# Editing a nanobody against an HxlR-type helix-turn-helix protein

An aspartate stood out on one helix of the target, a charged side chain beside a patch of leucine, alanine and tyrosine. The target was an HTH hxlR-type domain-containing protein from Actinomycetes, possibly just one domain of it. Every structure here, like every gain, loss or tie, was computed rather than measured.

Target sequence: MAGACPSRAVLEHVTSKWGSLTLTALSSEPARFGELRRTIGGISEKMLSQTLKSLESDGLVDRRVQSTTPLHVDYALTPSGQTVAQAVRTLVLAVYDVMPEVLKVADSA

Starting nanobody: QVQLVESGGGLVQAGGSLRLSCAASGITFSDYAMAWYRQDPGKQRALVARIGFLGVTIYDDSVKGRFTISRDNAKNTVHLQMNSLKPEDTAVYYCNAAGILGLPEYWGQGTQVTVSS

Here is the predicted structure of the unmutated complex.
Amino acid sequence: MAGACPSRAVLEHVTSKWGSLTLTALSSEPARFGELRRTIGGISEKMLSQTLKSLESDGLVDRRVQSTTPLHVDYALTPSGQTVAQAVRTLVLAVYDVMPEVLKVADSA
Amino acid sequence: QVQLVESGGGLVQAGGSLRLSCAASGITFSDYAMAWYRQDPGKQRALVARIGFLGVTIYDDSVKGRFTISRDNAKNTVHLQMNSLKPEDTAVYYCNAAGILGLPEYWGQGTQVTVSS
């Protein structure tokens, strides 16, 4: 991959700590901001908002205004987002699967 | 309600086999790593075998080559095939489910395995 190409920036967004977890959380179904925050333990409102804006700017997530009185907004994967999230979810689950072994190595270092 | 229901325990002669089963309900099974733990009287529960979300398995050294963990996501079940059983395998065995992304951990009621010499 070329070092300065736009694909590297998107790759960084989707493989980031919060980007990967947000895509994973949305891979099942659309979700509201509060639902995402509860699902992704430890994420602040600021970090989730920044992450969602980044993914929306990449064309991977749609922010959908369902009503304005009261304001109801949810987030859903675009078709491109579904493709990327499928791969990212697999990566996240693979990490979770190997964590016991990773922790053994860390304890021995 | 989330339930993990173990079955297949019992009394068996040394060298024999048992197959433990754990049926899960009330969860999206593919969102959980599944495990079997054992508990000896007066001790903490110890991992025996784990099968992850993508099927990666981990075994305690004492059971490697003798026990096999498997999962059937279509039937929401996890199994522990216990071969070449030894008296030191005697314990209560618990089914465990641990989720991703802050999902709660669940435990079964336990099933007794007793291996006589």
């Amino acid at each position: 991959m070329a070092g300065a190409c736009p694909s590297r920036a998107v790759l960084e967004h989707v493989t980031s700590k919060w980007g990967s977890l947000t895509l994973t959380a949305l891979s099942s179904e659309p979700a509201r901001f509060g639902e995402l925050r509860r699902t992704i333990g430890g994420i602040s409102e600021k970090m989730l908002s920044q992450t969602l804006k980044s993914l929306e700017s990449d064309g991977l997530v749609d922010r959908r205004v369902q009503s304005t009185t009261p304001l109801h907004v949810d987030y859903a994967l675009t078709p491109s987002g579904q493709t990327v999230a499928q791969a990212v979810r697999t990566l996240v689950l693979a990490v979770y699967d190997v964590m016991p072994e990773v922790l053994k190595v860390a304890d021995s270092a | 309600q989330v339930q993990l229901v173990e079955s297949g325990g019992g009394l068996v002669q040394a060298g024999g086999s048992l197959r433990l089963s754990c049926a899960a309900s009330g969860i999206t099974f593919s969102d959980y790593a599944m495990a079997w733990y054992r508990q000896d009287p007066g001790k903490q529960r110890a991992l025996v075998a784990r099968i992850g979300f993508l099927g990666v398995t981990i075994y305690d050294d004492s059971v490697k080559g003798r026990f096999t963990i498997s999962r059937d996501n279509a039937k929401n079940t996890v199994h522990l095939q216990m071969n070449s059983l030894k008296p030191e395998d005697t314990a209560v065995y618990y089914c465990n489910a641990a989720g991703i992304l802050g999902l709660p951990e669940y435990w079964g009621q336990g099933t007794q395995v007793t291996v006589s010499s």

Numbering ran sequentially along each chain, without an antibody scheme. The aspartate was target D97, which hydrogen-bonded to the backbone of F53, L54 and G55 in the binder's CDR2 loop. In CDR3, I100 lay against target L93 and Y96, and L101 against target L21, T24, A25 and T39. Each mutant was made from, and compared with, the best design so far, called the incumbent.

## F53L

The predicted effect of F53L was strongly negative. The binder's phenylalanine had rested on target L93, Y96 and D97, and with leucine the nanobody could not be placed reliably. Hydrophobicity alone was apparently no substitute for a broad, flat ring.

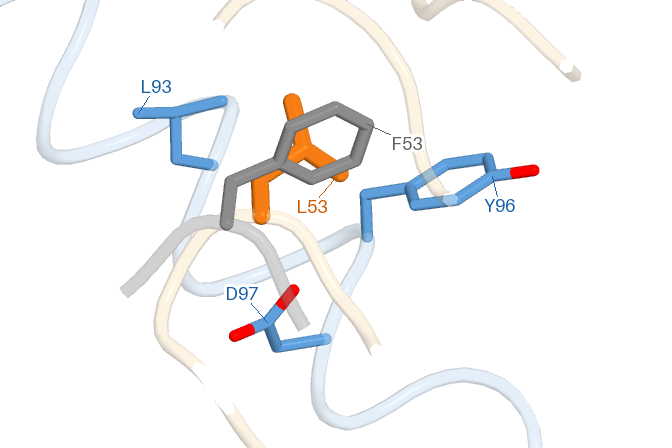
F53L beside target L93, Y96 and D97, with the old side chain gray, the new one orange and target residues blue. In every panel, a dashed line is a polar contact in that particular model; some don't hold up in repeat predictions, and the text doesn't count them.

## F53Q

F53Q was computed to be highly unfavorable. Again no trustworthy pose emerged, perhaps because a flexible polar amide could not cover target L93 and Y96 as the ring had.

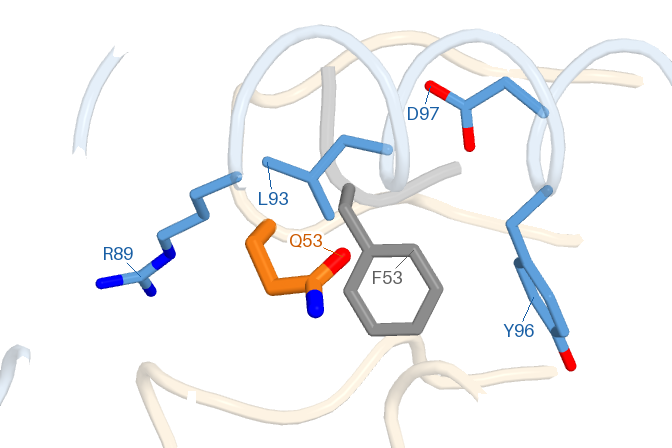
F53Q with target R89, L93, Y96 and D97.

## S30N

S30N left predicted binding essentially unchanged and was not kept. Serine and asparagine at this CDR1 position both only grazed target R89.

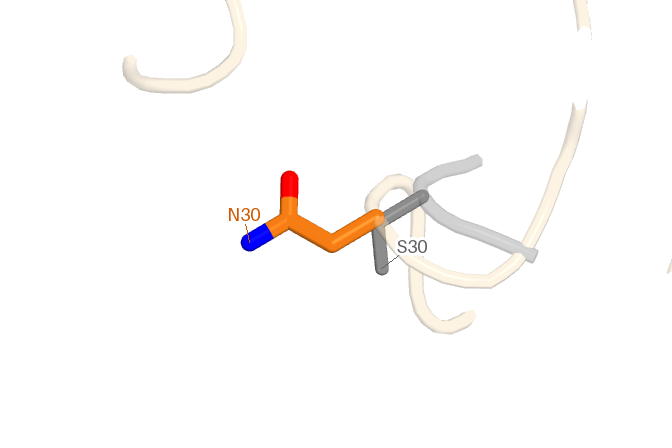
S30N, with no target residue near enough to draw.

## G102N and L103S

Together, G102N and L103S improved predicted binding, and this mutant became the incumbent. Glycine had scarcely reached target T39. Asparagine lay against it, made a backbone-to-backbone hydrogen bond with it, and also bonded to the backbone of target R38. Next door, binder L101 gained a backbone hydrogen bond to target Y96. Position 103 made no lasting contact before or after, so N102 seemed the likelier contributor, although the edits were not separated here.

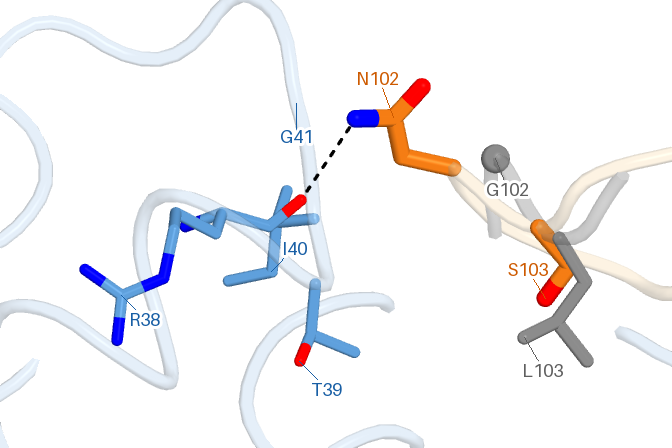
G102N and L103S with target R38, T39, I40 and G41.

## R50H and F53D

Pairing R50H with F53D was expected to hurt badly. Binder R50 had only brushed target Y96 and D97 in this incumbent, whereas F53 had pressed against both and against L93. The mutant had no dependable pose. An aspartate near target D97 could have been repelled, but the blame could not be divided.

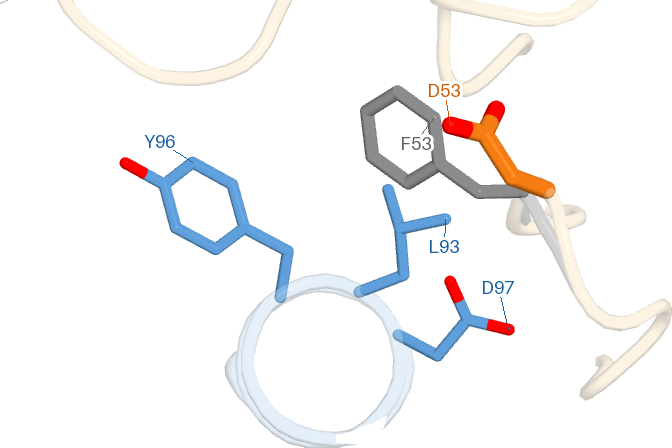
F53D with target L93, Y96 and D97.

## F53A and L54K

Predicted binding was sharply reduced by F53A with L54K. The original side chains had jointly covered target L93, A94 and Y96, and no convincing complex was modelled without them. Shortening one and charging the other probably dismantled that nonpolar contact.

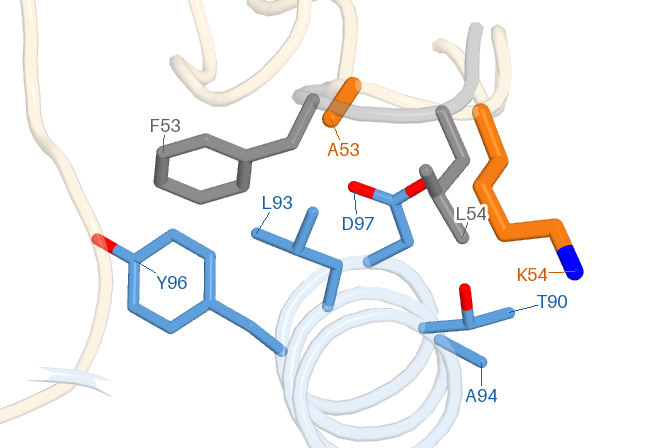
F53A and L54K with target T90, L93, A94, Y96 and D97.

## F29V

F29V had a positive predicted effect and was carried forward. Neither side chain at this CDR1 position touched the target steadily, and binder D31 lost its salt bridge to target R89. The contacts did not explain the gain.

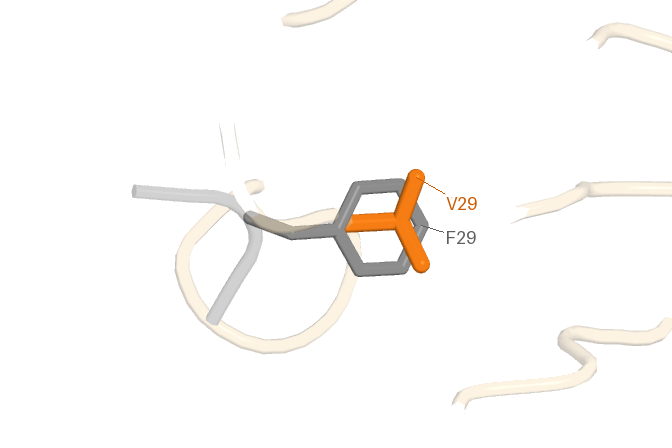
F29V, with no target residue within drawing distance.

## L54N

L54N was computed to be very unfavorable. Asparagine kept the backbone hydrogen bond to target D97 but lost leucine's packing against L93, A94 and D97. Because the two side chains were similar in size, polarity was the likely problem.

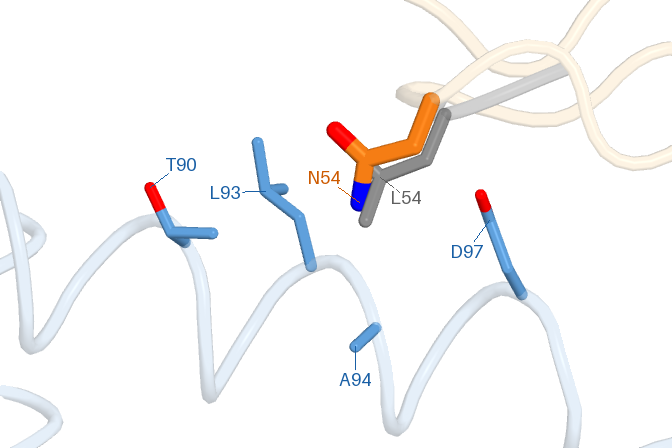
L54N with target T90, L93, A94 and D97.

## L101Y and N102T

The combination of L101Y and N102T greatly reduced predicted binding. Tyrosine still met target L21 and added packing and a hydrogen bond at T24, but gave up leucine's contacts with A25 and T39. Threonine bonded to the backbone of target T39 but lacked asparagine's links to R38 and G41. Either edit could have loosened CDR3's fit.

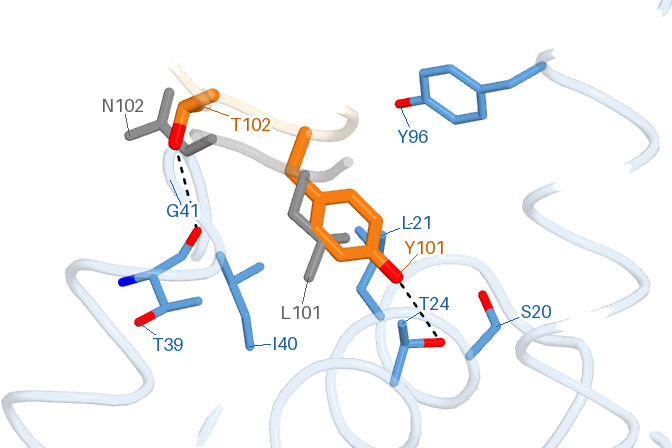
L101Y and N102T with target L21, T24, T39, G41 and Y96.

## V56T and I58Y

V56T with I58Y was computed to be favorable, and both edits entered the incumbent. Threonine, shaped like valine but bearing a hydroxyl, stayed against target D97 and added side-chain and backbone hydrogen bonds to it. Tyrosine took over isoleucine's contact with target P100. In the binder's framework, L47 now reached target P100 and D61 formed a salt bridge with target K104, while CDR3's N102 stopped packing against target T39. The wider footprint plausibly helped, though neither edit was tested alone.

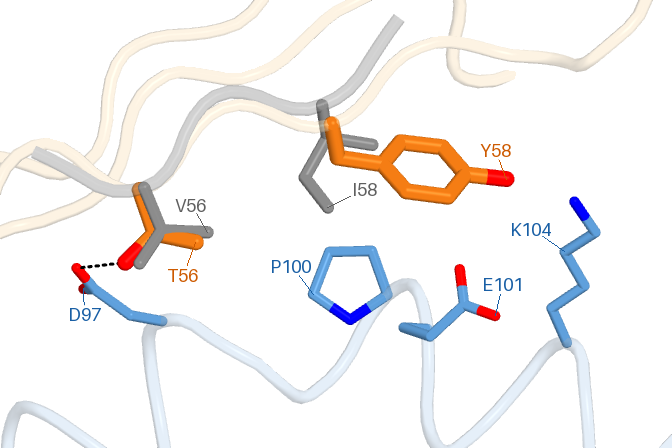
V56T and I58Y with target D97, P100, E101 and K104.

## F53Q and I100R

For F53Q with I100R, the predicted effect was large and negative. Glutamine kept the backbone bond to target D97 but lost the ring's contacts with L93 and Y96. Arginine still lay on target Y96, yet brought its positive charge close to target R89. Binder L101 also came away from target L21, A25 and T39. F53Q alone had been very costly earlier, so arginine's share was unclear.

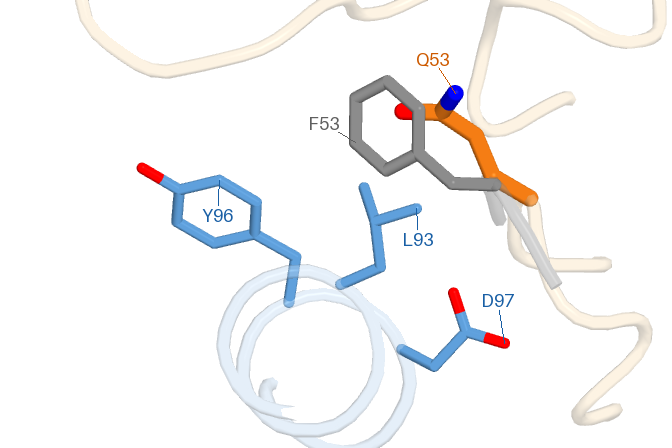
F53Q with target L93, Y96 and D97.

## R50H and G55L

R50H with G55L was computed to be roughly neutral, so the incumbent stayed. Histidine remained on target P100 without the hydrogen bonds that arginine by now made to the backbone of Y96 and D97. Binder L55 gained a backbone bond to target D97, which glycine had only skimmed, and binder Y58 reached target E101 and K104. Gains and losses may have cancelled.

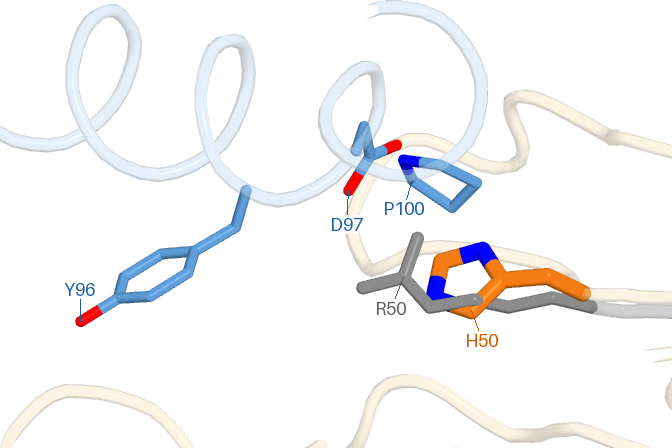
R50H with target Y96, D97 and P100.

## L54F

L54F reduced predicted binding. Phenylalanine kept leucine's contacts and extended to target T90, and packing increased elsewhere, but binder T56 lost its backbone bond to target D97. The bulkier ring may have shifted CDR2; touching more of the target did not guarantee a better design.

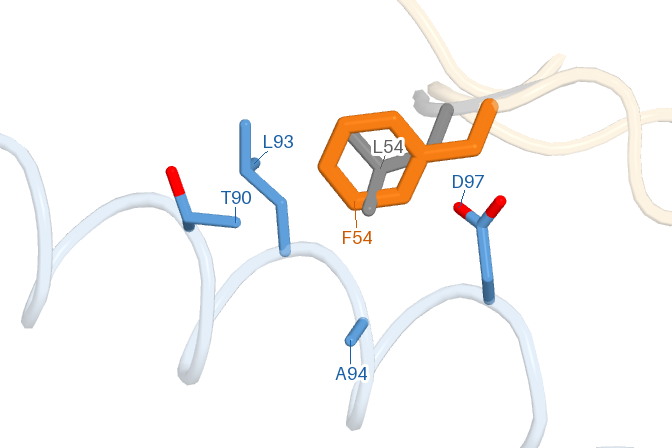
L54F with target T90, L93, A94 and D97.

## G52L

G52L was expected to hurt severely. Leucine pressed on target D97, which glycine had hardly met. Despite new contacts elsewhere, including the restored salt bridge from binder D31 to target R89, binder R50 lost its bonds to the target backbone and binder L47 left target P100. There was probably too little room for a large side chain.

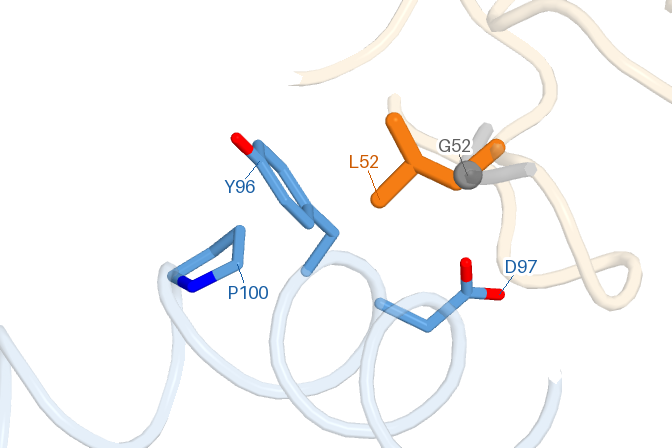
G52L with target Y96, D97 and P100.

## L101G and N102L

L101G and N102L together had a strongly negative predicted effect. Glycine preserved the backbone bond to target Y96 but had no side chain to offer L21, A25 and T39. Leucine at 102 touched target G41 without bonding to R38 or T39. Both losses plausibly mattered.

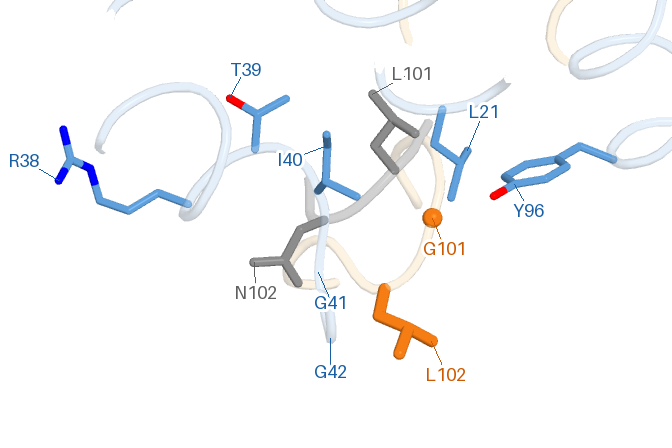
L101G and N102L with target L21, R38, T39, G41 and Y96.

## N102I

On its own, N102I was computed to be unfavorable. Isoleucine retained the backbone bond with target T39 and the contact with G41, but lost the hydrogen bond to the backbone of R38. This suggested that asparagine's amide itself was useful.

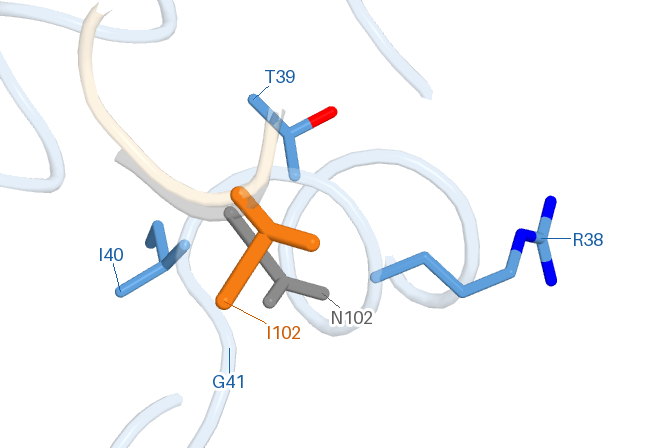
N102I with target R38, T39, I40 and G41.

## Y58H and L101T

With Y58H and L101T, predicted binding was much reduced. Histidine still rested on target P100, although binder L47 no longer did. Threonine bonded to the backbone of target T39 but lost leucine's packing and its bond to target Y96, and binder N102 lost its backbone bond with T39. The contacts pointed toward CDR3 without isolating either edit.

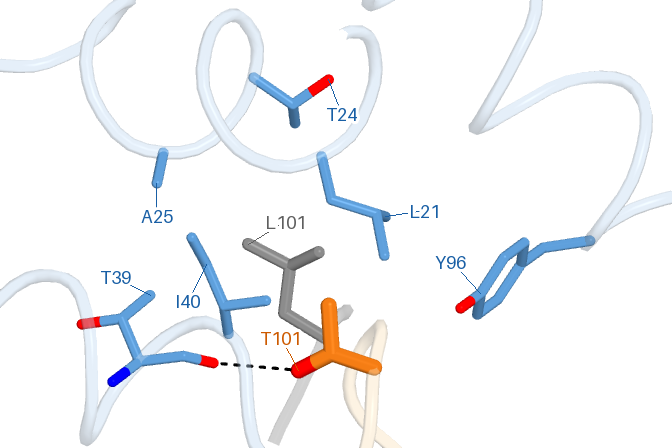
L101T with target L21, T24, A25, T39 and Y96.

## F53Y and Y58Q

F53Y plus Y58Q was expected to hurt. Tyrosine reproduced phenylalanine's contacts, and glutamine stayed on target P100 while bonding to the backbone of D97. However, the framework's contacts with target P100 and K104 disappeared. That might have reflected the missing ring at 58, though the added hydroxyl at 53 could not be excluded.

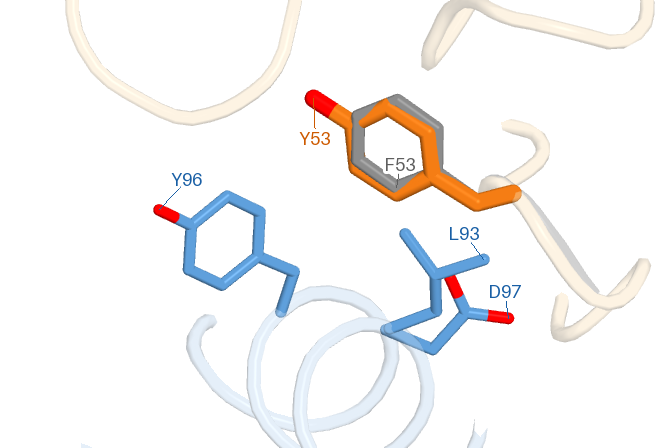
F53Y with target L93, Y96 and D97.

## R50P and G52N

The predicted effect of R50P with G52N was heavily negative, and no reliable pose was found. Proline could not supply arginine's hydrogen bonds to target Y96 and D97 and may have distorted the binder's strand, while asparagine may have crowded the space glycine had left beside D97.

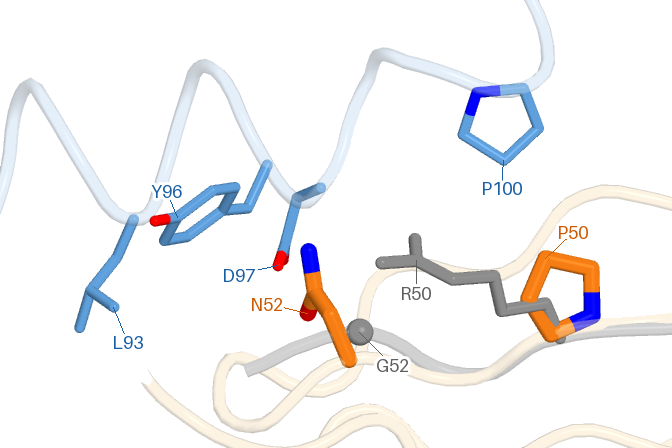
R50P and G52N laid onto the incumbent's pose, with target L93, Y96, D97 and P100.

## The resulting design

The best design carried F29V, V56T, I58Y, G102N and L103S. Its predicted binding was greatly improved over the start, and its interface was modelled with confidence.

Final nanobody: QVQLVESGGGLVQAGGSLRLSCAASGITVSDYAMAWYRQDPGKQRALVARIGFLGTTYYDDSVKGRFTISRDNAKNTVHLQMNSLKPEDTAVYYCNAAGILNSPEYWGQGTQVTVSS

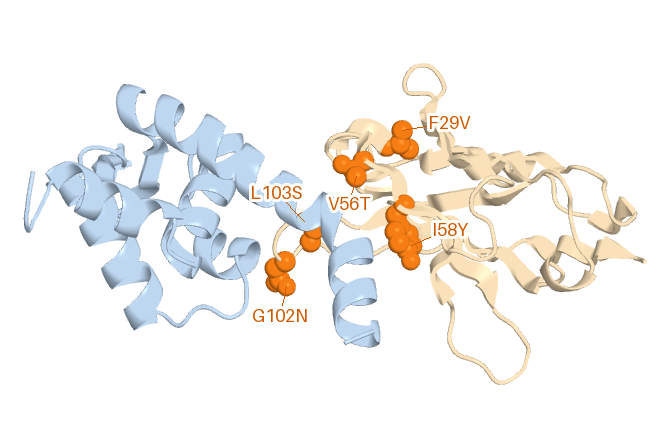
The final complex, with the target pale blue, the binder pale orange and side chains that differ from the start as orange spheres.

## What the target wanted

The predictions favored a CDR2 that covered the target's nonpolar patch at L93, A94 and Y96 while hydrogen-bonding to D97. That meant phenylalanine at binder position 53, leucine at 54 and glycine at 52. Threonine at 56 and tyrosine at 58 were favored as a pair, facing target D97 and P100. Arginine at 50 bonded to the target backbone, although histidine was tolerated alongside G55L.

In CDR3, the predictions favored leucine at 101 against target L21, A25 and T39, though its replacements were only tested in pairs, and asparagine at 102 for the backbone of target R38. Away from the interface, valine at binder position 29 was preferred for unexplained reasons.

They disfavored smaller or polar replacements for the binder's ring at 53, polarity or extra bulk at 54, a large side chain at 52 and a purely nonpolar one at 102. On weaker evidence from paired edits, they also argued against placing like charges beside target D97 or R89.